User: The target is the type III secretion chaperone SycN: MTRDASAIVDSYIAALQGEARRVAPGEWGLTVDAAGWPLHVGVAIRDGLLRAQGEVVGAGRLPPETLLRWNRGLPLVRFTHTSAGAVWVEGDLPLAAVSPDRLDRFLGLLVRVATQAREAAAG

The starting design is a 69-residue minibinder: MEKYEEYYVIIRYEDEGKIYFLGQVFDVPEKRAKEILEFYKEFLEEDLGIKIVTVKTYEEMLRVIEELR

The two are predicted to dock like this:
Amino acid sequence: MTRDASAIVDSYIAALQGEARRVAPGEWGLTVDAAGWPLHVGVAIRDGLLRAQGEVVGAGRLPPETLLRWNRGLPLVRFTHTSAGAVWVEGDLPLAAVSPDRLDRFLGLLVRVATQAREAAAG
Amino acid sequence: MEKYEEYYVIIRYEDEGKIYFLGQVFDVPEKRAKEILEFYKEFLEEDLGIKIVTVKTYEEMLRVIEELR
Repeated sequence: MTRDASAIVDSYIAALQGEARRVAPGEWGLTVDAAGWPLHVGVAIRDGLLRAQGEVVGAGRLPPETLLRWNRGLPLVRFTHTSAGAVWVEGDLPLAAVSPDRLDRFLGLLVRVATQAREAAAG
Repeated sequence: MEKYEEYYVIIRYEDEGKIYFLGQVFDVPEKRAKEILEFYKEFLEEDLGIKIVTVKTYEEMLRVIEELR
């Protein structure tokens, strides 16, 4: 299960044209453009889950109430923030569900949601 | 106006012989809740050893978790 998911992530990363790499066993980083600037996505395998997260915007750019409202209807991924106020998006996928197609769709959702949030912060 | 209601989605999965639960609460109209459930079912096929259940209350969620343990 963990070995299979790691191999799938390794293959996914190897097929990417952008900046992406394994950072440590079971940990990867990739960088994609979101709303005109880089989104750094960390991917990790822990506790039977493939977990992904990325910083969306810095402190003060989106009110916490707005993030909570968006979370009400957002499956698979969710917004959070740090004590310093930086806004993150994160999500989890059970390892049994990891496949090339599901991994691509999962990360695509995370990036799209981050992009939409960045656009809302700019408005 | 559409009526917004709470929906609890419970995902039971197994890793290394241990059983785990993920849960998320949504506050959406019924039509959207059906779309979210169908998304989870399509995305996380039950034949992968993953069980997906939707309930309407926190108490039901606790009961389902106990039953699926």

Where do they meet?

Model: All structures and outcomes here are computed, not measured by experiment. The binder's strands cover target Gly48, Leu49 and Pro94 and pair with the backbone of target Arg72. Its first helix lies across target Pro75 and Leu76 and reaches Arg102 and Arg105, while the following loop rests on target Ala96 and Ala97. In each contact below, the binder residue comes first, then its target partners.

User: The first candidate changes Gln24 to Asn and Asp27 to Lys. These second-strand residues hydrogen-bond to the backbones of target Leu74 and Arg72, respectively. Is predicted binding an improvement or a regression?

Model: Neither; it is predicted to be on par, so the starting design remains the current lead. The shorter Asn24 only grazes Leu74. Lys27 keeps the Arg72 bond, probably because it needs only backbone atoms.

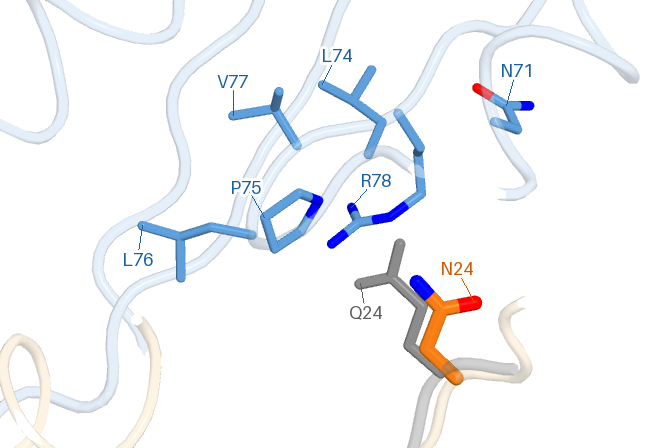
Gln24 to Asn near target Leu74 and Leu76, with the old side chain gray, the new orange and target residues blue. The close-ups each come from a single predicted structure, whose polar contacts are dashed; the discussion ignores those that don't recur across predictions.

User: Leu22 lies against target Leu49 and Pro94, and loop residue Leu48 against Ala97. Leu22 to Gly with Leu48 to Lys: keep or toss?

Model: Toss; predicted binding worsens sharply. No reliable pose emerges. Losing two hydrophobic contacts may be responsible, but their effects cannot be separated.

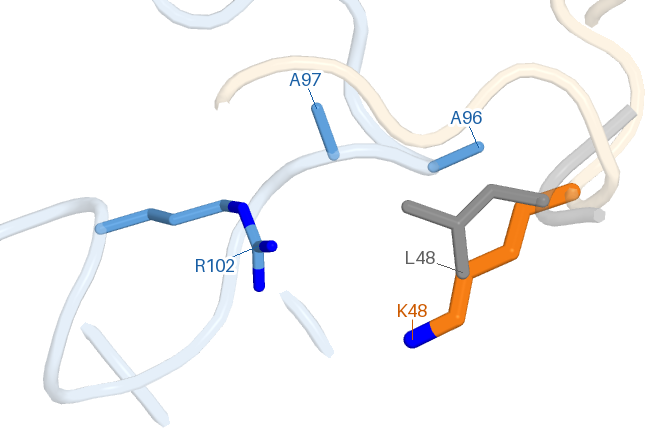
Leu48 to Lys near target Ala96, Ala97 and Arg102.

User: Gln24 bonds to target Leu74, and loop residue Ile50 covers Pro94, Ala96 and Ala97. How does Gln24 to Arg with Ile50 to Ser fare?

Model: It is predicted to fare far worse, and the binder cannot be placed with confidence. Serine may be too small and polar for that patch, and arginine may crowd the target backbone.

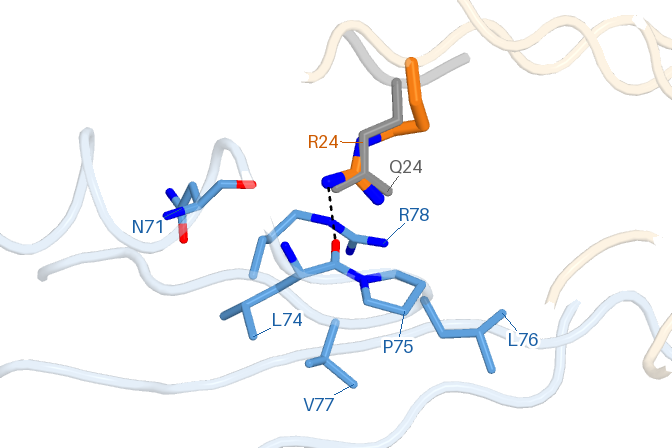
Gln24 to Arg near target Leu74, Pro75 and Leu76.

User: Helix residue Ile36 rests on target Gly73 and Pro75, while Leu44 skims Leu93, Pro94 and Ala97. Is Ile36 to Ser with Leu44 to Asn an improvement or a regression?

Model: A large predicted regression, with no dependable pose. Polar replacements may undermine the interface or the binder's own core.

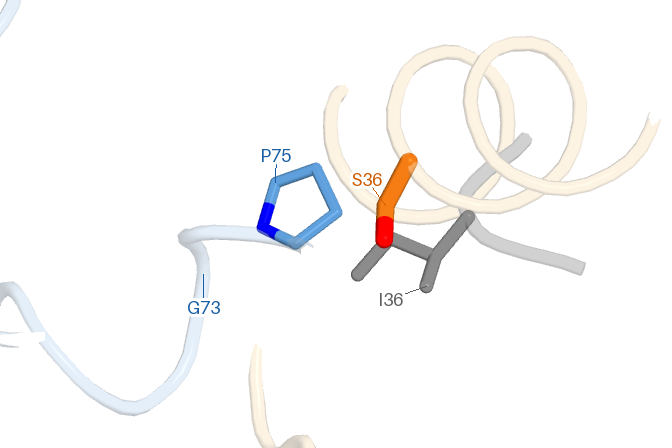
Ile36 to Ser near target Gly73 and Pro75.

User: First-strand Tyr13 bonds to the backbone of target Asp47 and touches Gly48, Leu49 and Pro94. Glu45 forms a salt bridge with target Arg102. Tyr13 to Trp with Glu45 to Asp: keep or toss?

Model: Keep; predicted binding improves, making this the current lead. Trp13 retains the packing, adds Ala96 and bonds to the Gly48 backbone instead. Binder Asp15, Glu16 and Tyr20 gain contacts with target Leu95, Thr2 and Asp47, respectively. Asp45 loses the salt bridge, so the broader ring is a plausible explanation, though it is not tested alone.

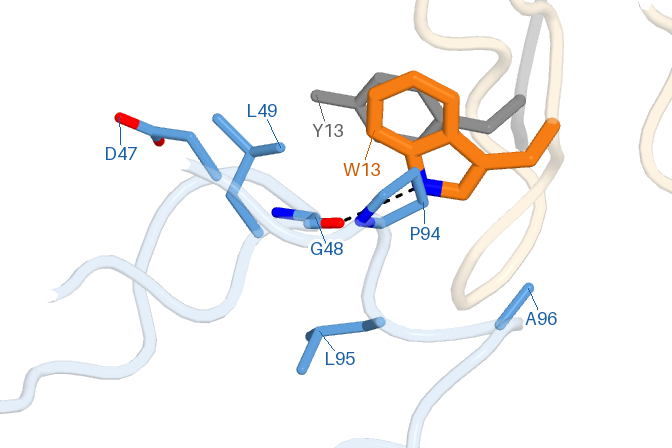
Tyr13 to Trp near target Gly48, Leu49, Pro94 and Ala96.

User: Loop residue Glu16 bonds to target Thr2, and Asp27 pairs with Arg72. How does Glu16 to Asp with Asp27 to Pro fare against the current lead?

Model: About equally in the prediction, so neither is kept. Asp16 lets go of Thr2. Pro27, having no amide hydrogen, loses the backbone bond but still touches Arg72, as binder Val28 now does, perhaps compensating.

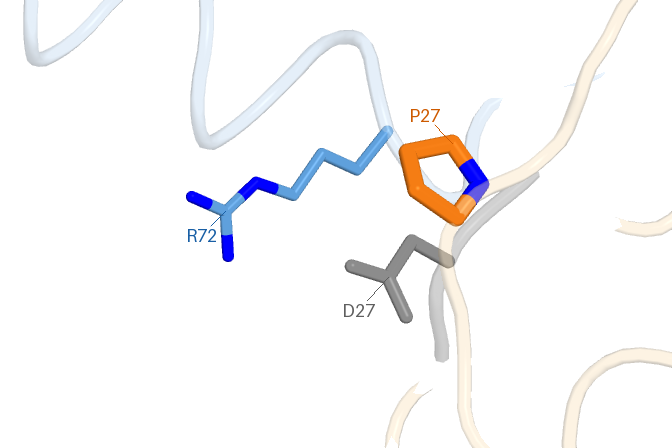
Asp27 to Pro beside target Arg72.

User: On the second strand, Tyr20 covers target Asp47 and Gly48, and Leu22 meets Leu49 and Pro94. Is Tyr20 to Ser with Leu22 to Ile an improvement or a regression?

Model: A large predicted regression. Ser20 has no lasting contact, Ile22 only brushes Leu49, and binder Trp13 loses packing against Gly48 and Ala96. These neighbors probably support one another.

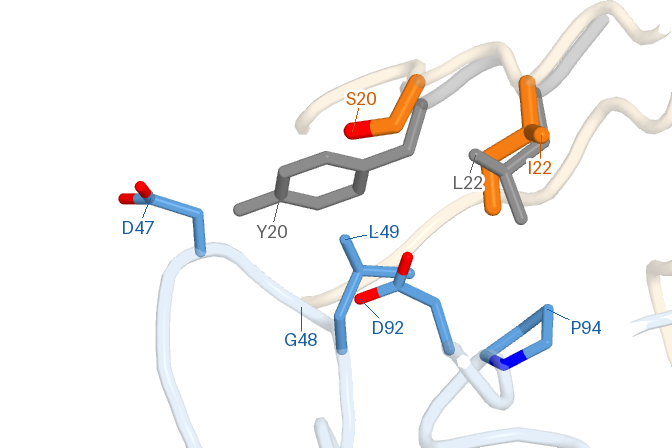
Tyr20 to Ser and Leu22 to Ile near target Asp47, Gly48, Leu49 and Pro94.

User: Asp15 bonds to target Thr2 and touches Gly48 and Leu95. Helix residue Arg32 bonds to the Gly73 backbone. Asp15 to Met with Arg32 to Trp: keep or toss?

Model: Toss; modelled binding worsens greatly. Met15 settles against target Met1, Leu95 and Ala96, but Trp32 finds no stable partner. The new packing apparently cannot replace the lost hydrogen bonds.

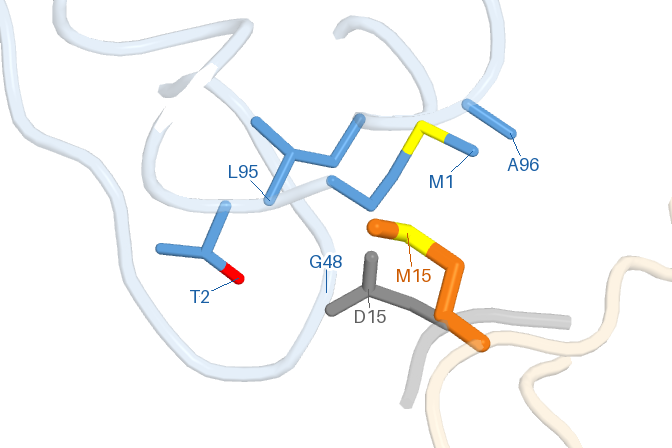
Asp15 to Met near target Met1, Thr2, Leu95 and Ala96.

User: Strand residue Phe26 covers target Gly73 and Pro75. Helix residue Phe43 sits among target Leu76, Leu93, Arg102, Arg105 and Phe106. How does Phe26 to Tyr with Phe43 to Tyr fare?

Model: Far worse in the prediction, with no trustworthy pose. Burying a hydroxyl without a partner could be costly at either position.

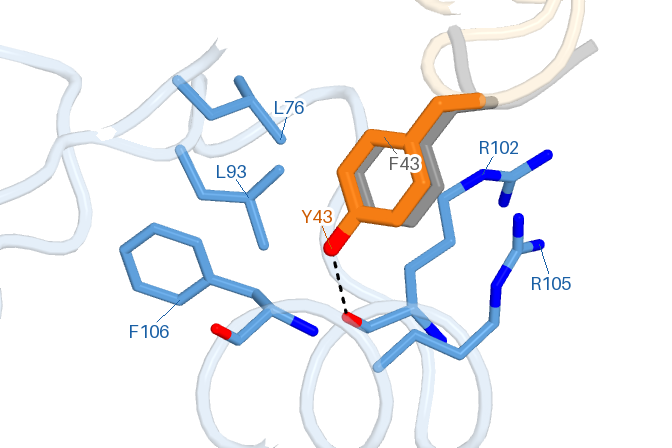
Phe43 to Tyr near target Leu76, Leu93 and Phe106.

User: Glu42 forms a salt bridge with target Arg105, and Leu48 now just brushes Ala96, Ala97 and Arg102. Is Glu42 to Gly with Leu48 to Glu an improvement or a regression?

Model: A large computed regression. Gly42 hardly reaches Arg105, and Glu48 holds no contact. Besides removing the salt bridge, glycine may loosen the helix, while glutamate probably suits the alanines poorly.

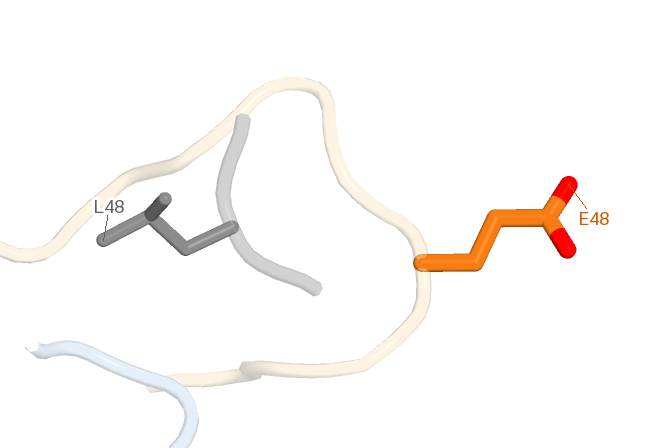
Leu48 to Glu, with the old binder laid onto the new pose and no target residue near enough to draw.

User: Tyr20 touches target Asp47 and Gly48, and Ile50 touches Ala96 and Ala97. Tyr20 to Val with Ile50 to Val: keep or toss?

Model: Toss; predicted binding falls steeply. Val20 disengages, Val50 only grazes Ala96, and binder Trp13, Asp15 and Leu22 shed contacts too. Valine is hydrophobic but seems too short at one or both positions.

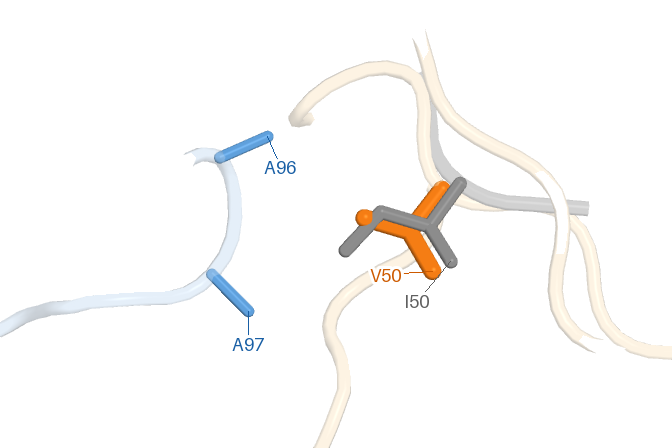
Ile50 to Val near target Ala96 and Ala97.

User: Glu42 pairs with target Arg105, and Phe43 fills the pocket beside Leu76. How does Glu42 to Lys with Phe43 to Leu fare?

Model: It is predicted to fare worse. Lys42 loses the salt bridge, while Leu43 keeps the pocket contacts except Phe106. Placing a positive charge near target Arg105 may contribute.

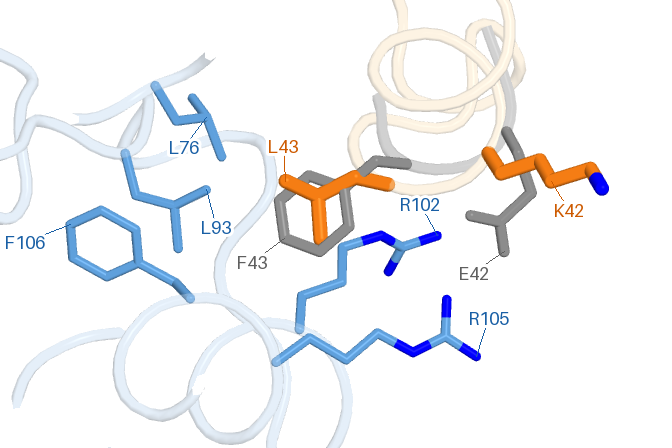
Glu42 to Lys and Phe43 to Leu near target Leu76, Arg105 and Phe106.

User: Phe26 lies on target Gly73 and Pro75, and Val28 skims Arg72 and Gly73. Is Phe26 to Leu with Val28 to Arg an improvement or a regression?

Model: A large predicted regression. Leu26 gives up that packing and merely brushes Arg72. Arg28 reaches Gly73, but binder Arg32 loses its bond there. A flat ring may fit this target loop better than a branched chain.

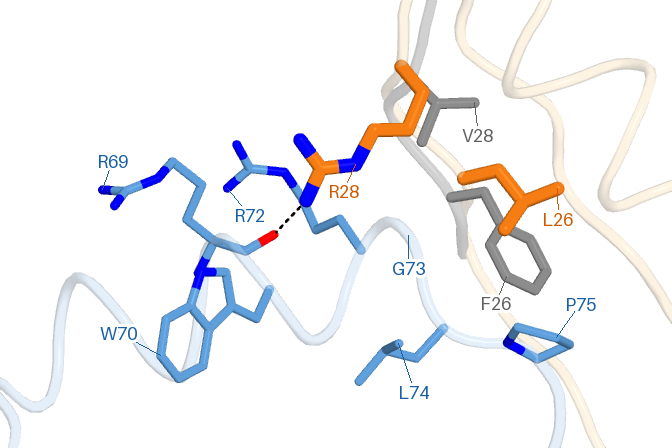
Phe26 to Leu and Val28 to Arg near target Arg72, Gly73 and Pro75.

User: Phe26 and Arg32 both engage that loop at target Gly73. Phe26 to Lys with Arg32 to His: keep or toss?

Model: Toss; expected binding is much weaker. Lys26 scarcely meets Arg72, and His32 touches Gly73 without bonding. Binder Trp13 also loses hold of Gly48. The loop probably favors the ring, arginine's long reach, or both.

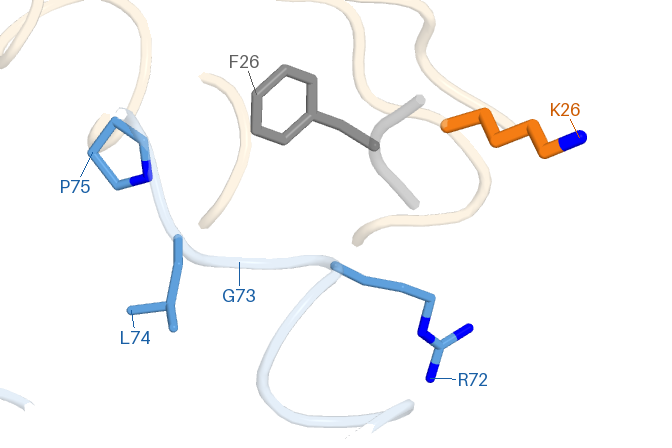
Phe26 to Lys near target Arg72, Gly73 and Pro75.

User: Helix residue Tyr40 rests on target Pro75 and Leu76, next to the pocket holding Phe43. How does Tyr40 to Phe with Phe43 to Gln fare?

Model: About equally by prediction, so the current lead stands. Phe40 keeps the same packing. Gln43 still touches Leu76 and Leu93 and adds a hydrogen bond to the Arg102 backbone, perhaps offsetting lost packing on Arg102, Arg105 and Phe106.

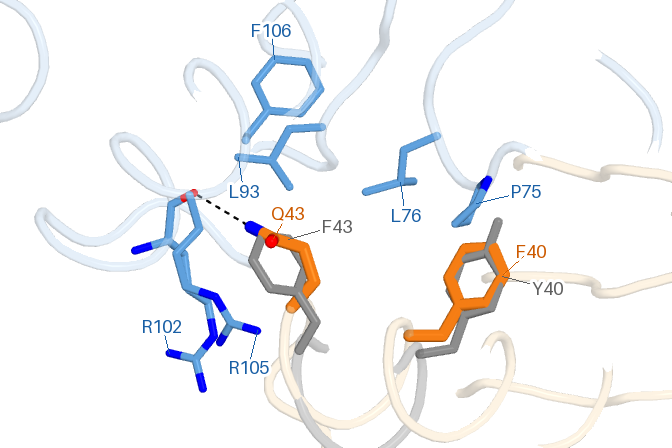
Tyr40 to Phe and Phe43 to Gln near target Pro75, Leu76, Leu93 and Arg102.

User: In the second strand, Gly23 has no regular target partner, and Asp27 pairs with Arg72. Is Gly23 to Val with Asp27 to Tyr an improvement or a regression?

Model: A predicted improvement, and both substitutions enter the current lead. Val23 stays off the target, and Tyr27 keeps the same Arg72 contacts, so these alone don't explain it. Binder Gln24 gains a bond to the Leu76 backbone, and Phe26 reaches Arg72. Valine and tyrosine both favor strands and may steady this one.

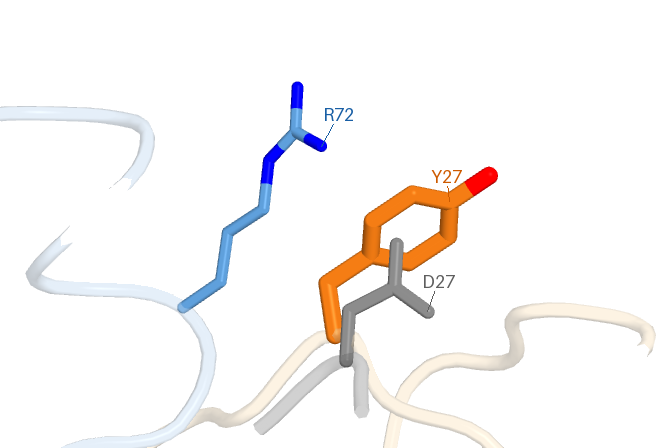
Asp27 to Tyr beside target Arg72.

User: Strand residues Ile11 and Val25 lightly touch target Pro94 and Arg72, respectively. Ile11 to Leu with Val25 to Trp: keep or toss?

Model: Keep; predicted binding improves, and both carry forward. Leu11 remains marginal, while Trp25 lies against Arg72, which binder Phe26 releases. Binder Ile36 regains Pro75, and Leu48 settles onto Ala97 and Arg102. An indole ring suits arginine's flat, charged end, although Leu11 could also help through internal packing.

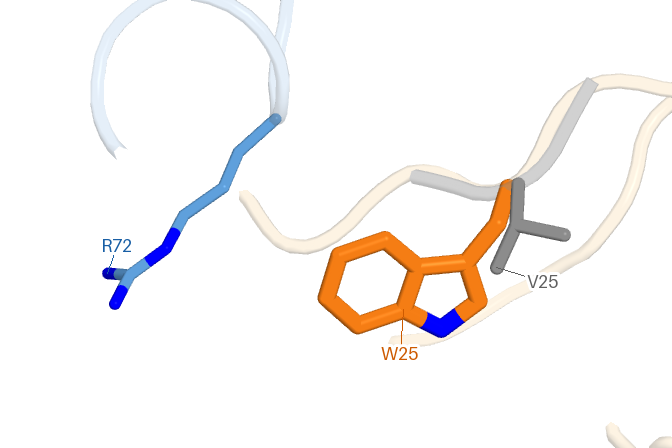
Val25 to Trp beside target Arg72.

User: Which design comes out best overall?

Model: This one, predicted to bind far better than the start: MEKYEEYYVILRWEDEGKIYFLVQWFYVPEKRAKEILEFYKEFLDEDLGIKIVTVKTYEEMLRVIEELR

It carries Ile11 to Leu, Tyr13 to Trp, Gly23 to Val, Val25 to Trp, Asp27 to Tyr and Glu45 to Asp.

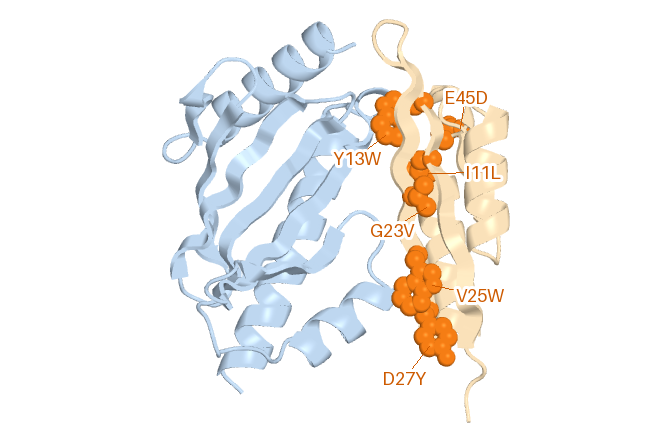
The final complex, with the target pale blue, the binder pale orange and side chains that differ from the start as orange spheres.

User: What does this target want from a binder?

Model: The predictions favor aromatic rings over its exposed surfaces: Trp13 and Tyr20 around target Gly48, Phe26 on Gly73 and Pro75, and Trp25 and Tyr27 beside Arg72. They also favor hydrophobic support from binder Leu22, Ile36, Phe39, Leu48 and Ile50, with strand-forming Val23. The favored polar anchors are Asp15 to target Thr2, Arg32 to the Gly73 backbone, and Glu42 to Arg105.

Binder position 27 tolerates varied side chains, and Phe40 with Gln43 can replace Tyr40 with Phe43. The predictions argue against shrinking or charging the hydrophobic supports, replacing Tyr20 or Phe26, and removing the polar anchors. Because the substitutions come in pairs, each single-position preference remains an inference.